# Swapping side chains on an antibody against an MmgE/PrpD family protein

An aspartate sits in a loop just past the end of a helix, offering its negative charge to an antibody. Nearby lie a glutamate and a patch of aromatic and aliphatic side chains. This site belongs to an MmgE/PrpD family protein from the Sinorhizobium/Ensifer group, and the sequence may represent just one domain. Every structure and binding outcome here comes from computation, not experiment.

Target: MHGISAEMVAVLTDAEIDMLRRVFEAICIEYDIPREGTRAEHLARFLMAAFSGSLSTEKSLLAAAHSFYLHHIADP

Starting antibody Fv: VH: EVQLVESGGGLVQPGGSLRLSCAASGFTLSGHKVHWVRQAPGKGLEWVASINLYDGSTSYADSVKGRFTISADTSKNTAYLQMNSLRAEDTAVYYCARKGVSKDSSTGTPSLSIYWGQGTLVTVSS VL: DIQMTQSPSSLSASVGDRVTITCRASQSISYLLAWYQQKPGKAPKLLIYSADNLGSGVPSRFSGSRSGTDFTLTISSLQPEDFATYYCQQTLGPWTFGQGTKVEIK

HC and LC denote the antibody's heavy and light chains, each numbered sequentially. Every mutant is made from, and compared with, the best design so far.

Initially, HC K33, H35 and K99 surround that aspartate, target D32. The CDR-H3 loop lies against target Y31, L70, H71 and A74, while the LC meets target I29, E30, Y31, K59, L62 and H66.

## 1. HC H32Y + LC Y31H + LC S50V

These swaps are predicted to be damaging. In CDR-H1, the new tyrosine reaches target R39 and hydrogen-bonds to target D75. However, LC H31 in CDR-L1 loses the old ring's contact with target K59 and L62, and LC V50 in CDR-L2 cannot make serine's hydrogen bonds to target E30 and H66. The LC losses may outweigh the HC gain.

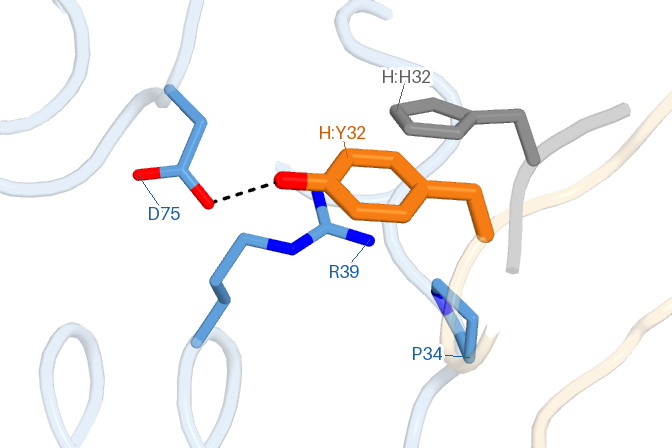
HC H32Y near target P34, R39 and D75, with the old side chain gray, the new one orange and target residues blue. These views use one predicted model apiece and draw its polar contacts as dashes; the description keeps to bonds found in a majority of the models.

## 2. HC L112Y + LC L32M

Predicted affinity decreases. HC Y112 in CDR-H3 rests against target Y31, as leucine did. LC M32 keeps target I29 and E30 and adds A26. Hydrogen bonds from HC Y54 to the target E36 backbone and from LC S50 to target E30 disappear, but others form, so the contacts offer no clear explanation.

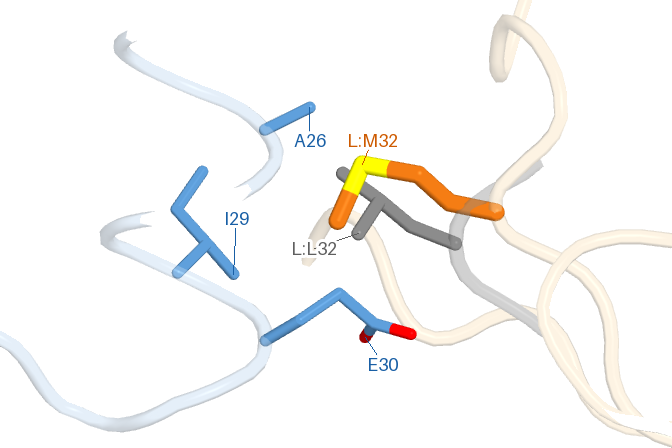
LC L32M beside target A26, I29 and E30.

## 3. HC K99T + HC L112Q

This CDR-H3 pair is expected to hurt badly, and the complex can no longer be modelled reliably. HC K99 formed salt bridges with target E30 and D32, which a short, neutral threonine cannot do. Glutamine also puts a polar group where leucine met the target Y31 ring. Either could be responsible.

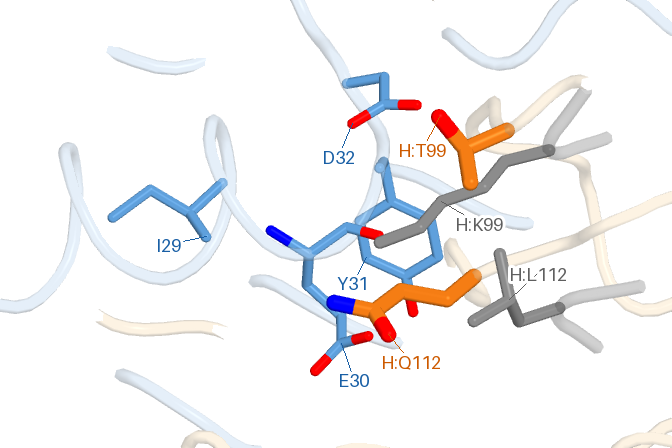
HC L112Q and HC K99T, overlaid on the earlier pose, with target I29, E30, Y31 and D32.

## 4. HC G31P + LC Y31R

The mutant is predicted to bind more weakly. HC P31 touches target A74 but gives up glycine's backbone hydrogen bond to target R39. LC R31 keeps target L62 and trades K59 for a salt bridge with target E58. A new charge pair evidently does not guarantee a net gain.

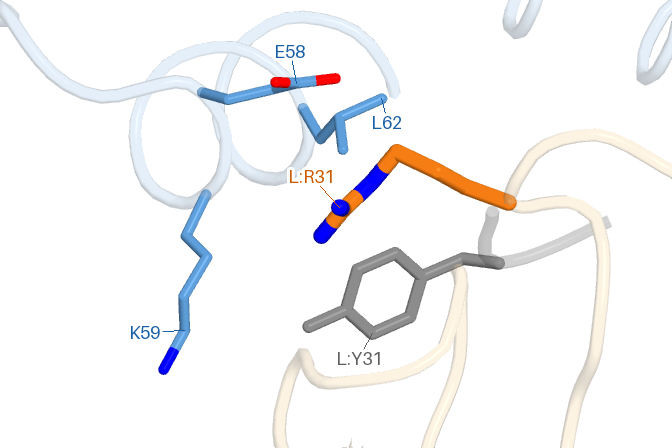
LC Y31R with target E58, K59 and L62.

## 5. HC R98I + LC Y31G

Predicted affinity falls, and the antibody settles into a different position. HC R98 only grazed target P76, and isoleucine makes no lasting contact. Glycine removes the LC ring that covered target K59 and L62, plausibly the larger loss. In the new arrangement, HC Y54 also leaves target P34.

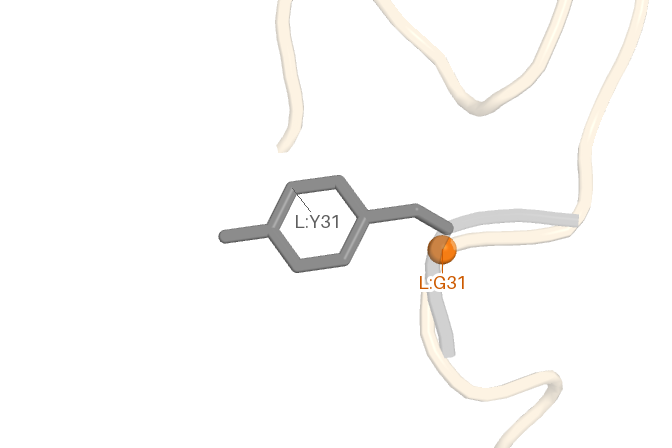
LC Y31G, with the old binder overlaid on the new pose and no target residue near enough to draw.

## 6. HC Y54K + LC Y49I

These changes are expected to hurt. HC Y54 in CDR-H2 lay against target P34 and E36, whereas lysine brings a positive charge near target R39, probably causing repulsion. In the LC framework, isoleucine only brushes target E30, where the tyrosine covered both E30 and Y31. Salt bridges gained elsewhere do not compensate.

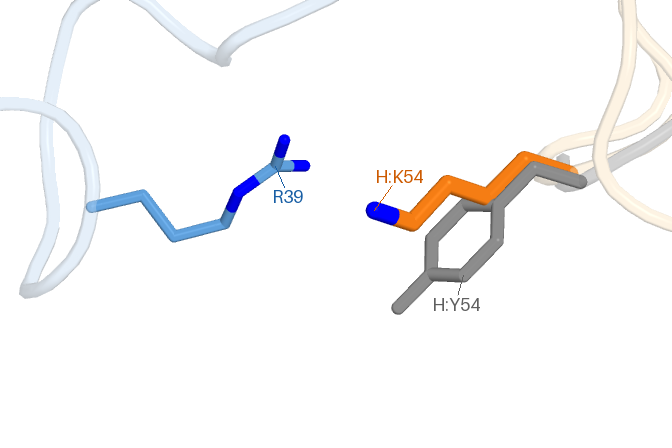
HC Y54K near target R39, with the old binder overlaid on the new pose.

## 7. LC L32Y + LC S50R

The pair is predicted to be tolerated, with essentially no change. LC Y32 keeps target I29 and E30 and adds A26, while LC R50 hydrogen-bonds to target Y31 and H66. Meanwhile, LC Y31 loses target L62, and HC K33 approaches the similarly charged target R35. Gains and losses may cancel, and the starting design remains the best so far.

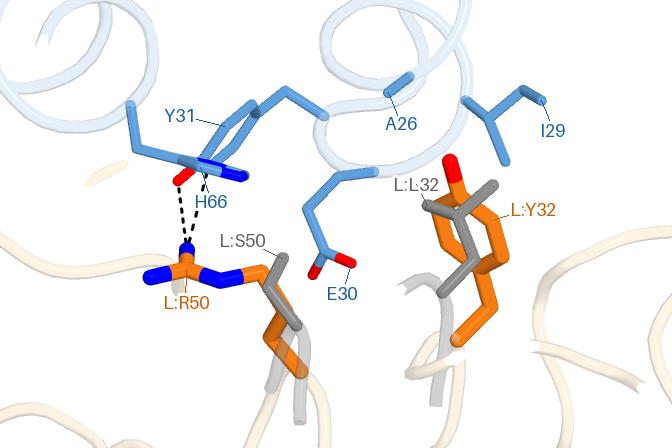
LC L32Y and LC S50R among target A26, I29, E30, Y31 and H66.

## 8. LC Y31G + LC Y49W + LC D52L

Together, these swaps are predicted to be damaging. Glycine again uncovers target K59 and L62, and leucine removes the CDR-L2 salt bridge to target K59, leaving that lysine with hardly any partner. The bulky LC W49 meets target H66 and L70 instead of E30 and Y31.

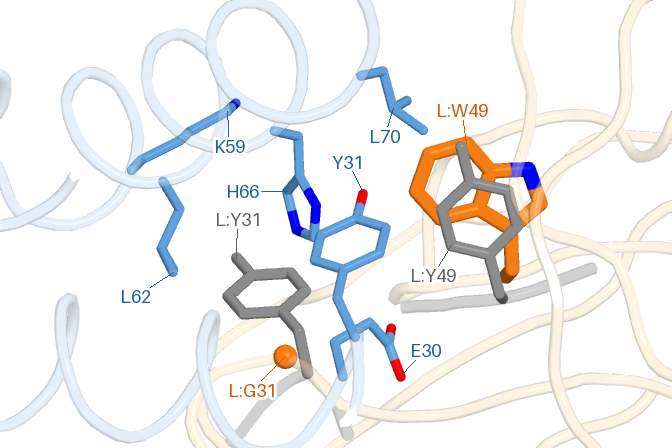
LC Y49W and LC Y31G with target E30, Y31, K59, L62, H66 and L70.

## 9. HC H32Q + LC Y31L + LC N53S

Predicted affinity drops. HC H32 and LC N53 had only faint contacts, which their replacements lose. LC L31 still meets target L62 but misses K59. A tyrosine ring may be better shaped to span both the leucine and the lysine's hydrocarbon stem.

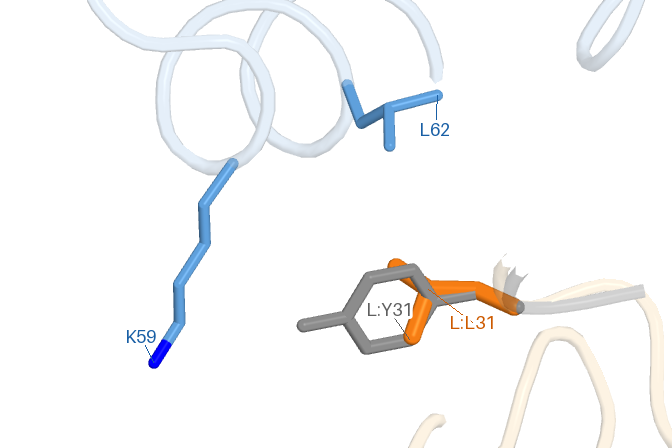
LC Y31L beside target K59 and L62.

## 10. HC Y54A + HC R98Y + LC T91D

A large decrease in affinity is predicted. HC A54 retains target P34 but loses E36, and HC Y98 finds no stable partner. In CDR-L3, aspartate replaces a threonine at the edge of target I29 and E30. Its charge probably repels E30, which also loses contact with LC L32.

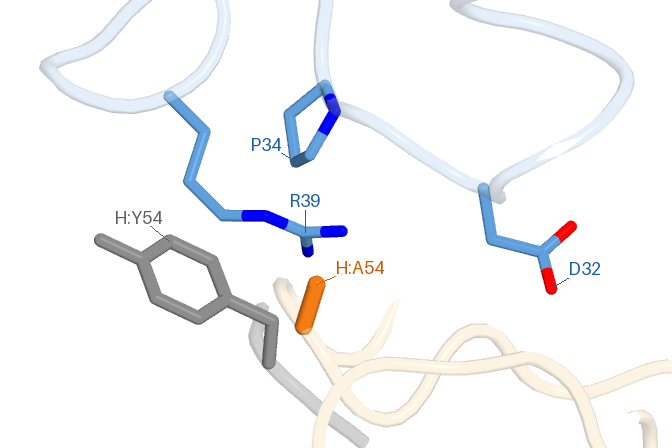
HC Y54A with target D32, P34 and R39, the old binder overlaid on the new pose.

## 11. LC S30G + LC L32I + LC T91S

This combination is predicted to be advantageous and becomes the best design so far. LC I32 contacts target A26 and I29, where leucine met I29 and E30. LC G30 stays clear of the target, and LC S91 remains marginal. Nearby, HC K99 gains a hydrogen bond to the target I29 backbone and LC Y49 bonds to target Y31, though LC S50 loses a bond to target E30.

Isoleucine may fit this nonpolar helix face better, but no swap is isolated. Reaching target A26 is insufficient by itself, since mutants 2 and 7 did so too.

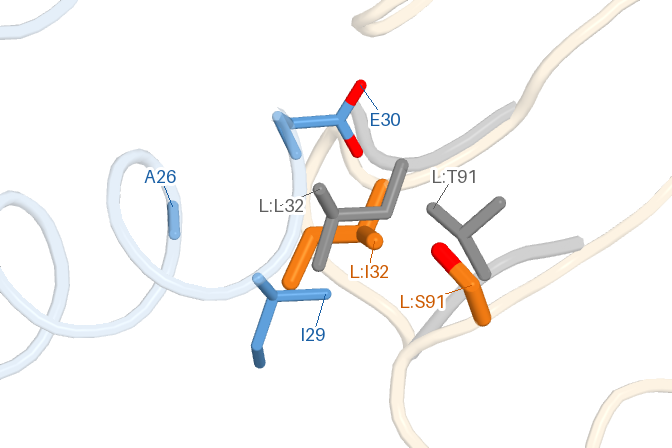
LC L32I and LC T91S beside target A26, I29 and E30.

## 12. HC K99W + HC P110G + LC L33R

Predicted affinity falls sharply, with no dependable binding arrangement. Tryptophan cannot reproduce lysine's salt bridge to target D32 or its bonds to the target I29 and E30 backbone. Glycine removes the CDR-H3 proline that lay against target L70 and H71. LC L33 scarcely met the target, but arginine at this usually buried position could disturb CDR-L1.

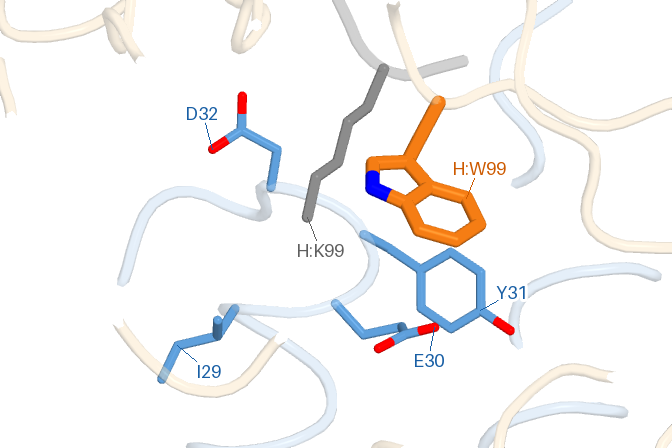
HC K99W with target I29, E30, Y31 and D32.

## 13. HC L112D + LC S50E

The swaps are expected to hurt severely, and the modelled complex becomes unreliable. Aspartate replaces a hydrophobic partner of target Y31. Glutamate replaces the serine that hydrogen-bonded to target E30 and H66. Both add negative charge near an already acidic stretch, a likely source of repulsion.

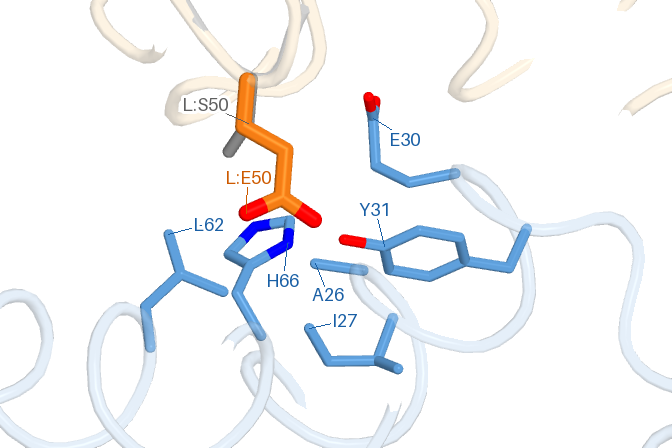
LC S50E, overlaid on the earlier pose, with target A26, I27, E30, Y31, L62 and H66.

## 14. HC G31N + LC Y49F

Predicted affinity increases, and both swaps join the best design so far. HC N31, like the glycine just before it, only skims target R39. LC F49 loses the hydrogen bond to target Y31 but keeps its ring against target Y31 and H66. HC V101 now reaches target Y31 too. A snugger nonpolar cluster could explain the gain, although the two swaps cannot be separated.

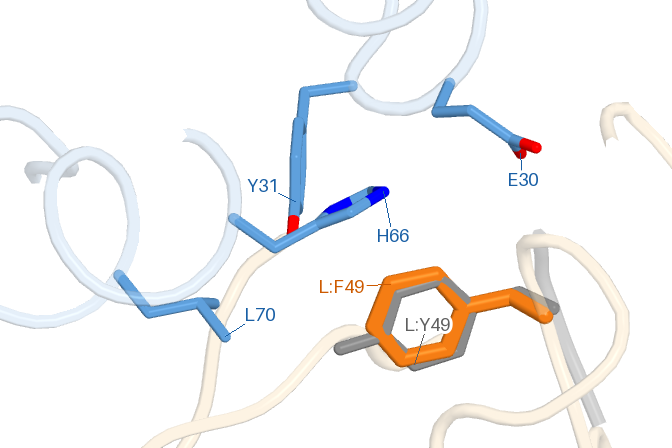
LC Y49F among target E30, Y31, H66 and L70.

## 15. HC S111N + HC L112Y

This pair is predicted to be damaging. Asparagine, like serine, has little contact with target L70. HC Y112 still meets target Y31, but LC F49 no longer does. As mutant 2 also suggests, tyrosine may fit this space less well than leucine.

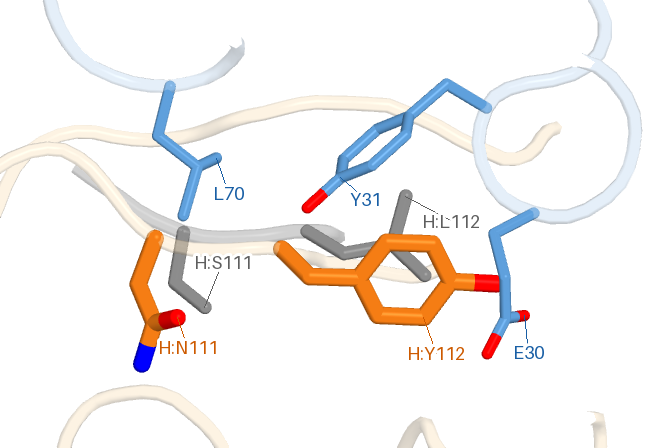
HC L112Y and HC S111N with target E30, Y31 and L70.

## 16. HC S111A + LC I32R + LC S91R

The mutant is expected to bind far more weakly, and its placement is uncertain. HC S111 was peripheral, so the arginines are the likelier culprits. They put long, charged side chains by nonpolar target A26 and I29, where isoleucine and a small serine sat. Any attraction to target E30 seems insufficient.

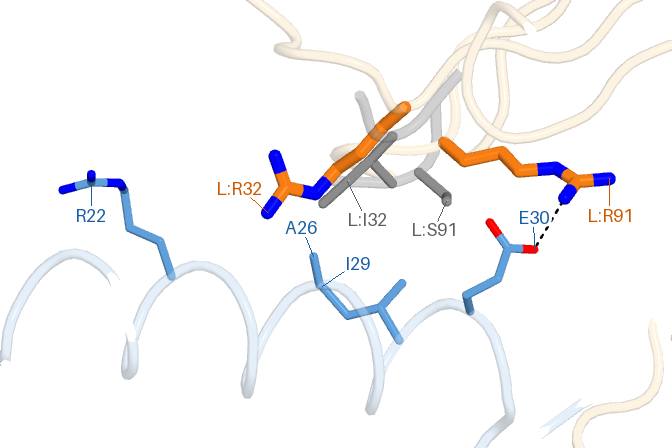
LC I32R and LC S91R near target R22, A26, I29 and E30.

## 17. HC V34M + HC Y54G + HC V101G

Predicted affinity decreases steeply as the antibody moves on the target. Neither residue at HC 34 holds a target contact. HC Y54, which by now rests on target P34 and hydrogen-bonds to R39, loses both as glycine. HC G101 gives up valine's fit against target Y31, L70 and A74. Removing these supports may explain why HC H35 also releases target D32.

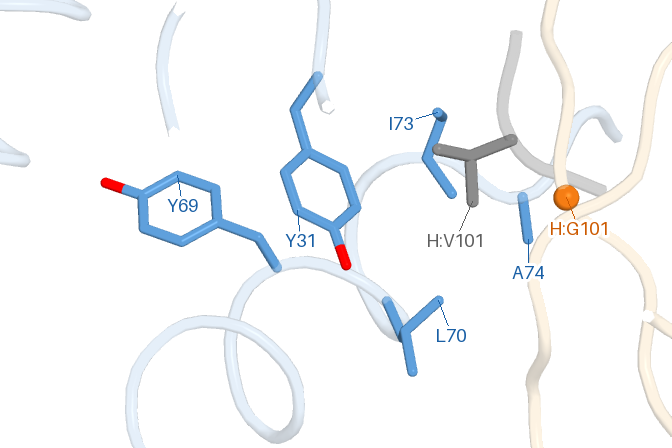
HC V101G with target Y31, Y69, L70, I73 and A74.

## 18. HC Y54R + LC Y31S

These swaps are predicted to be highly damaging. HC R54 keeps target P34 but sets a positive charge beside target R39, where tyrosine made a hydrogen bond. LC S31 appears too small to reach target K59 and L62. Despite new salt bridges to target E30 and D32, HC H35 loses its hydrogen bond to D32.

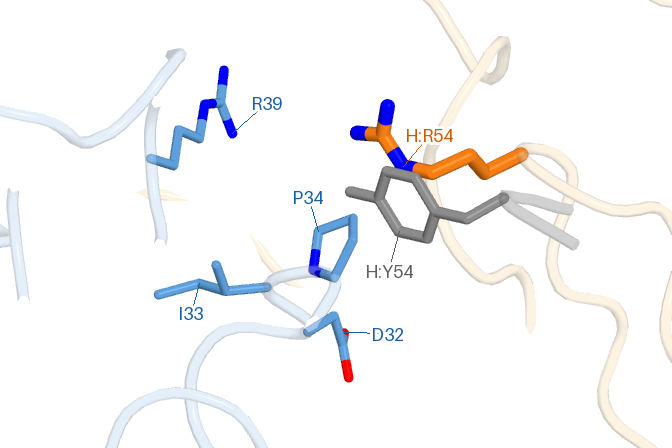
HC Y54R with target D32, I33, P34 and R39.

## The final design

Mutant 14 is the best overall, with a confidently modelled interface and higher predicted affinity than the start. It carries HC G31N + LC S30G + LC L32I + LC Y49F + LC T91S.

Final sequence: VH: EVQLVESGGGLVQPGGSLRLSCAASGFTLSNHKVHWVRQAPGKGLEWVASINLYDGSTSYADSVKGRFTISADTSKNTAYLQMNSLRAEDTAVYYCARKGVSKDSSTGTPSLSIYWGQGTLVTVSS VL: DIQMTQSPSSLSASVGDRVTITCRASQSIGYILAWYQQKPGKAPKLLIFSADNLGSGVPSRFSGSRSGTDFTLTISSLQPEDFATYYCQQSLGPWTFGQGTKVEIK

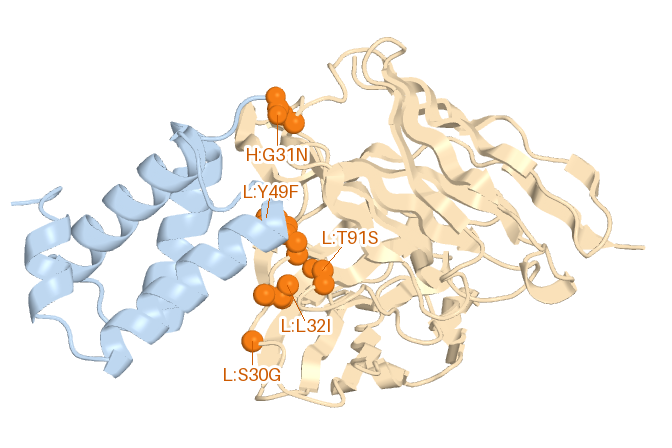
The final complex, with the target pale blue, the binder pale orange and side chains that differ from the start as orange spheres.

## What this target favors

Because swaps always came in groups, these preferences are inferences. At the polar center, the predictions favor lysine at HC 99, bonding to the target I29 and E30 backbone and flanking target D32 alongside HC K33 and H35.

Around target Y31, H66 and L70, they favor nonpolar side chains of the right size: HC V101, P110 and L112, and LC F49. Isoleucine at LC 32 suits target A26 and I29, with small, neutral serines at LC 50 and 91. Arginine at LC 50 appears tolerable, at least alongside LC Y32.

The edges call for tyrosines: HC Y54 against target P34 and R39, and LC Y31 across target K59 and L62, with LC D52 pairing with K59. Every mutant replacing either tyrosine has lower predicted affinity.

The predictions disfavor acids near target E30, positive charge facing target R39, charged or small polar groups in place of the hydrophobic contacts, and glycine where a side chain supports the interface. The designs that advance make modest changes and leave the main contacts in place.